Nanobody mutations against a phosphotyrosine protein phosphatase I domain-containing protein

The target is a phosphotyrosine protein phosphatase I domain-containing protein from an Armatimonadota bacterium, or possibly one domain of it: MTLPMHVLFVCHANMCRSALAEGLAKKLAEERSLPEKILFRSSGLAAEPGRGAMPQAIKVAAQYGVDLTTHQTTPLTFGVADWADYMVAATRNQKRELIARLPVLRPRIYTFAEFVGEMTGRRPRWRDILDPVGGSEHDYQRCARLIYESLVSVFDALSGVQPRERSFLERLFRSRQPTRGFPF

The starting nanobody, numbered sequentially along the chain, is: QVQLVESGGGLVQAGGSLRLSCAASGNISRLFIMGWYRQTPGSQRELVATIRLFLGLGAGNTNYVDSVKGRFTISGDNAKNTVYLQMSSLKPEDTAVYYCNLKAHYPRRGEEYDYWGQGTQVTVSS

All structures and binding outcomes here are computational predictions, not measurements.

The starting design is the template, and the first candidate makes P107->N in CDR3. Predicted affinity decreases sharply. The proline rests against the target's D85 and Y86, whereas the mutant cannot be placed on the target with confidence. Proline restricts the backbone, so releasing it may unsettle the loop in this background, but there are no new contacts to check that against.

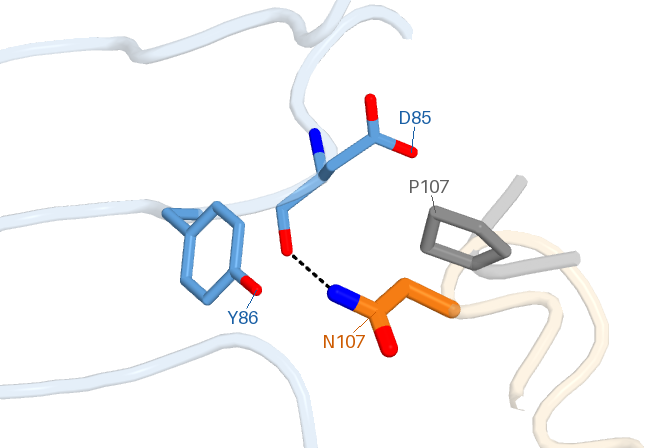
P107->N beside target D85 and Y86, with the old side chain in gray, the new one in orange and the target's residues in blue. Here and below, any dashes link polar atoms that lie close in one sampled model; the text follows the consensus of the predictions, so the two can differ.

Next door, R108->N is computed to be strongly unfavorable. The binder's arginine donates hydrogen bonds to the backbone of target D82 and W83, forms a salt bridge with D85, and lies against the target's own R108 despite their like charges. The asparagine variant has no reliable pose. A short, neutral side chain presumably can neither reach those carbonyls nor replace the charge pairing.

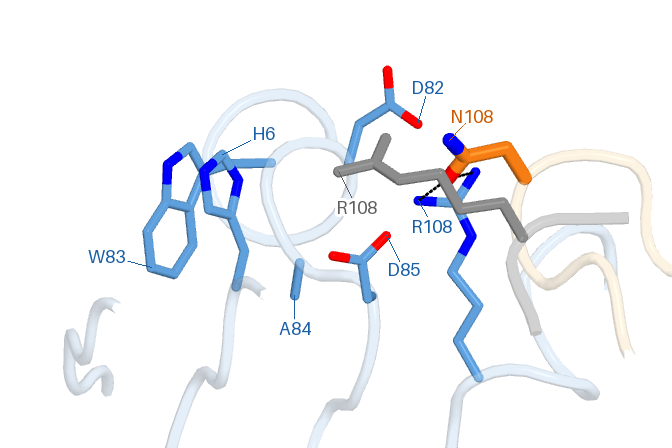
R108->N with target D82, W83, D85 and R108.

In CDR2, L57->I leaves predicted affinity about the same, and the template stays. Both isomers sit against target L34, K37 and L158, a greasy surface to which lysine can contribute its aliphatic stem. Elsewhere, the binder's L31 picks up target E118, while its R52 lets go of M119 and its P107 of D85. The patch seems indifferent to where the side chain branches.

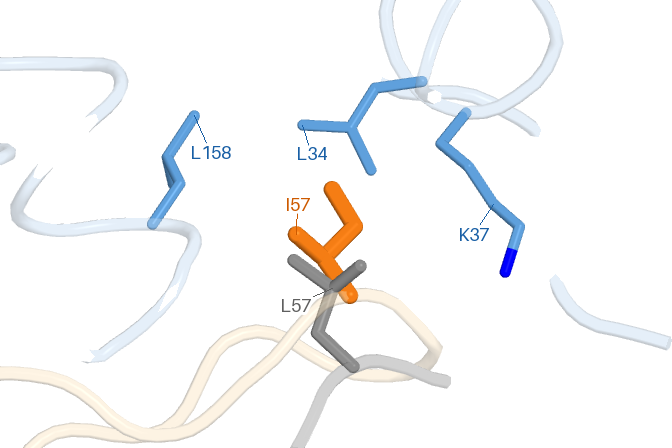
L57->I with target L34, K37 and L158.

A candidate combining I33->V in CDR1 with A104->D, H105->R and Y106->P in CDR3 comes out far behind in the prediction. In the template, I33 only grazes target P183 and F184, H105 brushes Y86, Y110 and E118, and the other two make no lasting contact. No dependable complex emerges for the mutant. New charges and a proline could reshape CDR3 just before P107 and R108, though no single mutation can be blamed.

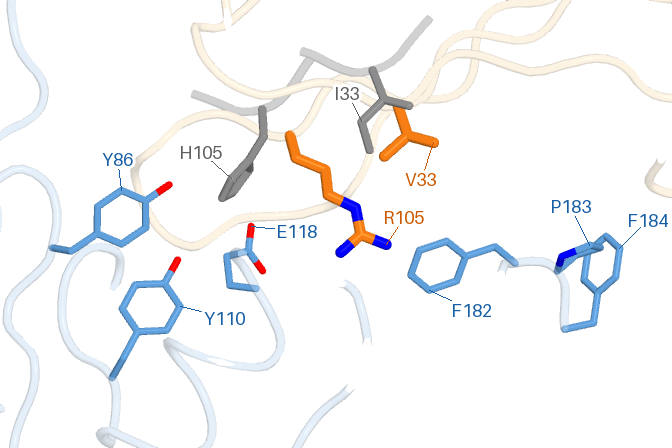
H105->R and I33->V with target Y86, Y110, E118, P183 and F184.

R108->F gives a large predicted loss, with no trustworthy model of the complex. Phenylalanine offers bulk and a flat face, but it cannot hydrogen bond to the backbone of target D82 and W83 or pair with D85. Taken with the asparagine result, this suggests that the site needs arginine's combination of reach, charge and hydrogen-bond donors.

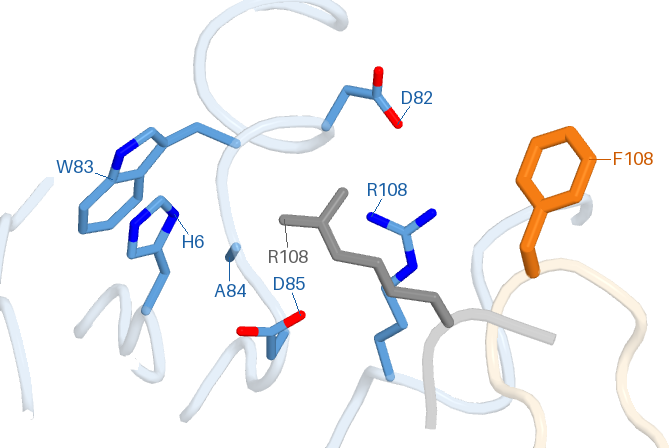
R108->F with target D82, W83, D85 and R108.

With L57->V, the prediction is essentially unchanged and the template is retained. The shorter valine keeps target L34 and K37 but no longer reaches L158, and the pose shifts. The binder's R30 gains a hydrogen bond to the backbone of target L3, the backbone of G56 gains one to target K37, and L55 leaves target T2. The new polar contacts may offset the lost packing.

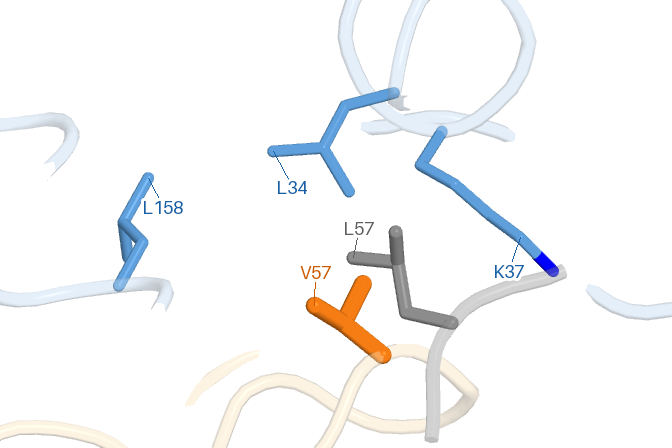
L57->V with target L34, K37 and L158.

The next candidate carries R30->I, R52->K, A59->I and R108->G, and its predicted affinity falls steeply. All of these positions make polar contacts in the template. R30 bonds to the backbone of target P4 and pairs with D85, R52 bonds to the backbone of E118, and A59 meets G160 backbone to backbone. The mutant's placement is uncertain. Losing R108 might be enough, given the single mutations there, but the contributions cannot be separated.

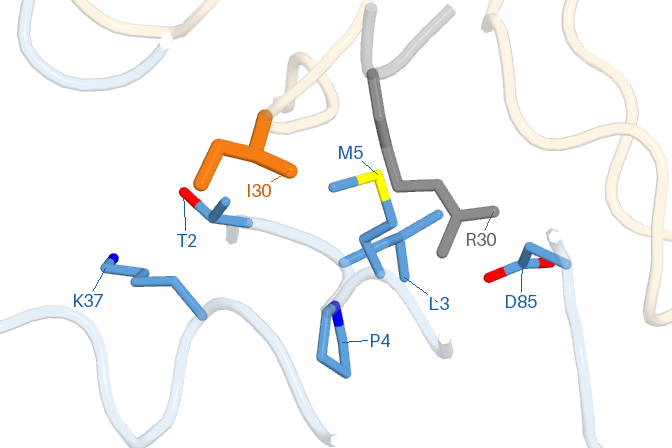
R30->I with target T2, L3, P4 and D85.

Together, I33->F, L55->T, K103->W and R108->Y are computed to be highly unfavorable. The binder's L55 originally touches target T2, I33 is peripheral, and K103 has no persistent partner on the target. Again the model settles on no convincing pose. Tyrosine can donate a hydrogen bond but lacks the positive charge that suits target D85, which is one plausible cause alongside the other new aromatic rings.

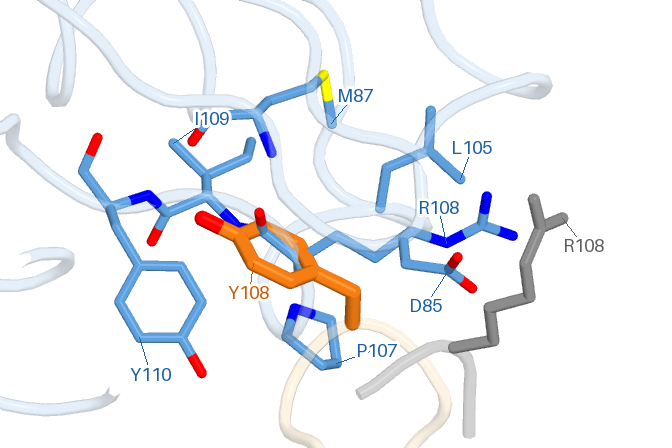
R108->Y, overlaid on the template's pose, with target D85, P107, R108 and Y110.

K103->G on its own brings a large predicted loss and leaves the binding mode unresolved. Since the lysine makes no steady contact with the target, the contacts do not explain this. It sits near the base of CDR3, where a glycine could loosen the support for the whole loop.

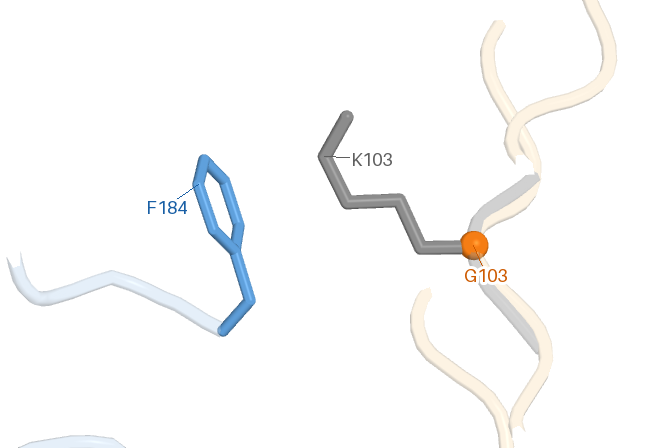
K103->G, overlaid on the template's pose, with target F184.

A candidate with I28->L, R30->K, L57->I and P107->N comes out far ahead in the prediction and becomes the template. Position 28 stays clear of the target. K30 gives up the arginine's salt bridge but still touches target D85, and it bonds to the backbone of L3 instead of P4. I57 adds target M5 to L34, K37 and L158. N107 keeps the proline's packing against D85 and Y86 and adds hydrogen bonds to the backbone of target D85 and R108, using donors that proline lacks. Around them, the binder's F54 trades target M5 for M119 and L31 gains E118, while R52 loses M119 and N61 loses A157.

It is tempting to credit the asparagine, but P107->N alone is a large predicted loss and L57->I alone is neutral. The gain belongs to the set, and the effect of N107 apparently depends on the mutations that accompany it.

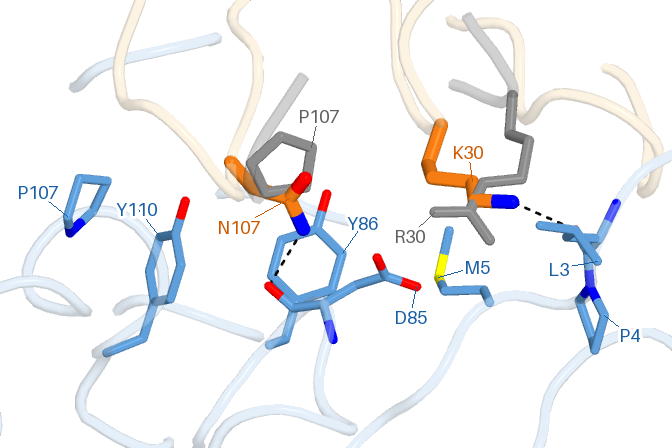
R30->K and P107->N with target L3, P4, D85 and Y86.

On this template, K30->W makes no appreciable difference to predicted affinity and is not carried forward. Tryptophan abandons the lysine's contacts with target L3 and D85 and lies against M5, M119 and L158. The binder's I57 moves from target M5 to I38, and N107 picks up target Y110. Position 30 seems to have both polar and hydrophobic surface within reach, and to trade one for the other about evenly.

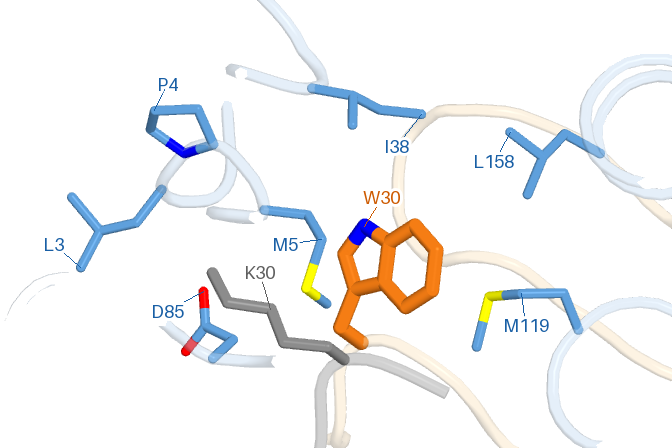
K30->W with target L3, M5, D85, M119 and L158.

F54->L in CDR2 decreases predicted affinity substantially. The phenylalanine lies against target M119 and L158, while leucine keeps L158 and exchanges M119 for M5. The binder's I57 then loses M5 and L158 and gains I38, and K30 swaps its hydrogen bond to target L3 for a salt bridge with D85. The broad ring probably fills this methionine-lined patch better and helps seat I57, and the new salt bridge does not appear to compensate.

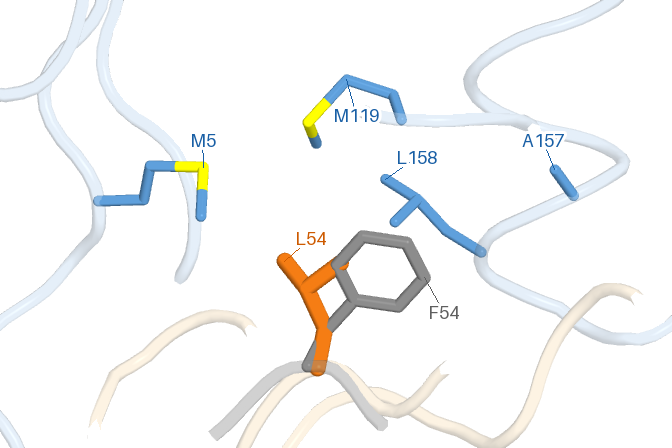
F54->L with target M5, M119 and L158.

L31->M in CDR1 yields a clear predicted gain, and this candidate becomes the template. Both side chains lie against target E118, so the contacts do not explain the difference. Methionine is unbranched and flexible, and may simply fit more comfortably along the aliphatic part of the glutamate.

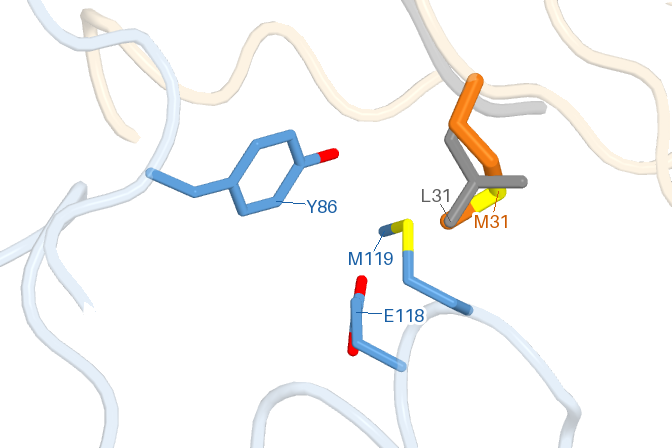
L31->M with target Y86, E118 and M119.

At the same position, M31->F comes out well behind in the prediction, by a large margin. The ring keeps target E118 and adds M119, and the binder's R52 gains contact with T120. However, K30 leaves target D85, N107 loses its hydrogen bond to the D85 backbone, and framework residue T62 loses one to target Q162. A rigid ring may be too bulky here, gaining local packing while disturbing polar contacts elsewhere.

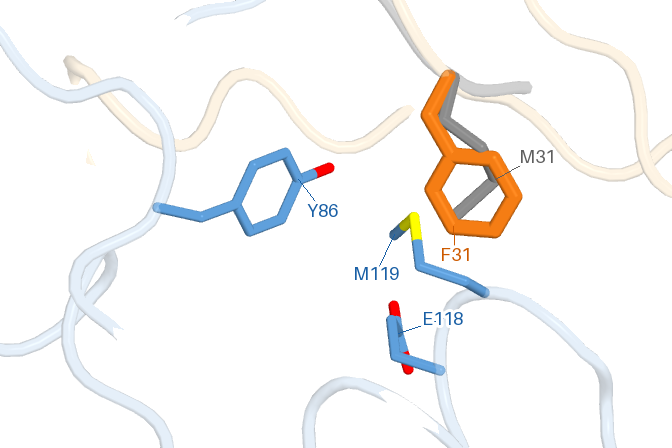
M31->F with target Y86, E118 and M119.

For I57->Y, the predicted loss is large. Tyrosine still touches target K37 and L158 and adds a hydrogen bond to the K37 backbone, and the binder's G58 makes a backbone hydrogen bond with L158. But the isoleucine's contacts with M5 and L34 disappear. Leucine, isoleucine and valine all reach L34 and are all tolerated, so a compact aliphatic group in this patch seems to matter more than the added hydrogen bonds.

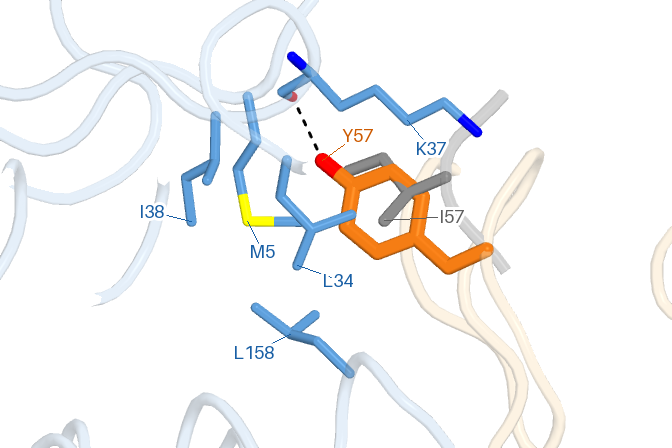
I57->Y with target M5, L34, K37 and L158.

N107->G is computed to be strongly unfavorable. In the current template, the asparagine bonds to the backbone of target D85, lies against Y86 and Y110, and also hydrogen bonds to Y110. Glycine retains only a bond from its backbone to Y110, while the binder's N61 slides from target P163 to Q162. The side chain's packing and polar contacts probably matter in this background, and glycine may also make the loop too mobile.

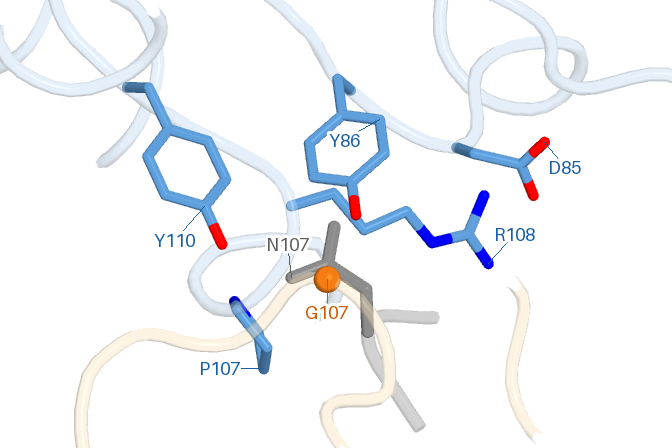
N107->G with target D85, Y86 and Y110.

Combining R52->K, F54->Y, G58->W and G110->E causes predicted affinity to drop sharply, and no credible pose is found. In the template, R52 bonds to the backbone of target E118 and F54 sits against M119 and L158, while the binder's G58 and G110 only skim target L158 and P107, respectively. A hydroxyl in the hydrophobic patch, a shorter basic residue or large side chains in place of glycines could each be responsible.

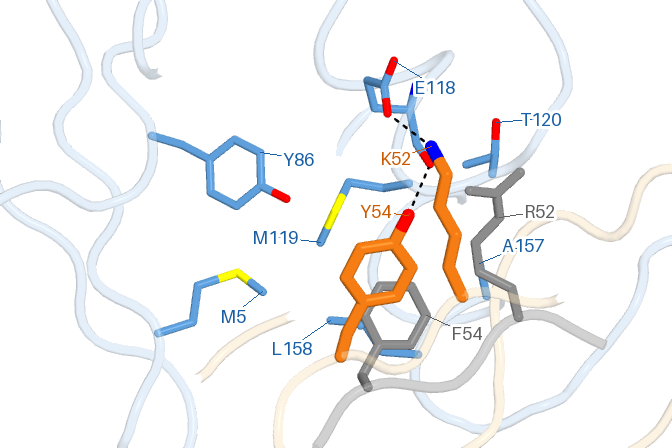
F54->Y and R52->K with target M5, E118, M119 and L158.

The best design overall carries I28->L, R30->K, L31->M, L57->I and P107->N. It comes out far ahead of the start in the prediction, with a confidently modelled interface, and its sequence is: QVQLVESGGGLVQAGGSLRLSCAASGNLSKMFIMGWYRQTPGSQRELVATIRLFLGIGAGNTNYVDSVKGRFTISGDNAKNTVYLQMSSLKPEDTAVYYCNLKAHYNRRGEEYDYWGQGTQVTVSS

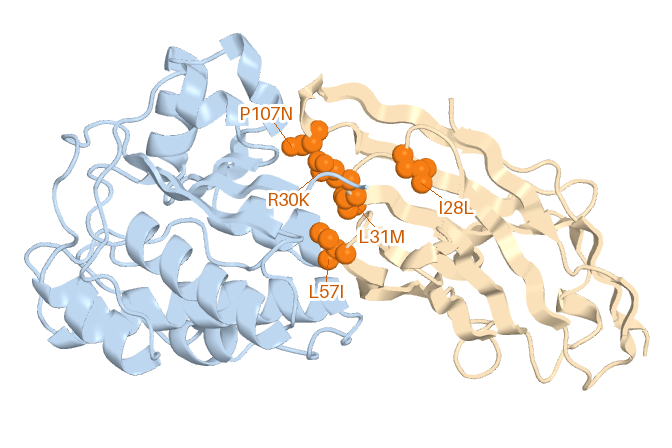
The final complex, with the target in pale blue, the binder in pale orange and the side chains that differ from the start as orange spheres.

The predictions favor a binder that engages both the polar region around target D85 and the hydrophobic patch around target L158. At the polar site they favor arginine at binder position 108, pairing with D85 and bonding to the backbone of D82 and W83. Beside it, position 107 needs a side chain against target Y86: proline in the starting background, or asparagine in the company of L28, K30 and I57. At the hydrophobic site, they favor phenylalanine at 54 and a compact aliphatic residue at 57, together covering target M5, L34, K37, M119 and L158.

In CDR1, methionine is preferred at 31, against target E118, while position 30 accepts lysine or tryptophan. The binder's R52, A59, N61 and T62 supply hydrogen bonds to target E118, G160, T120 and Q162, though none is tested alone. The predictions argue against replacing R108, shrinking F54 to leucine, placing aromatic rings at 31 or 57, and introducing glycine at 103 or 107.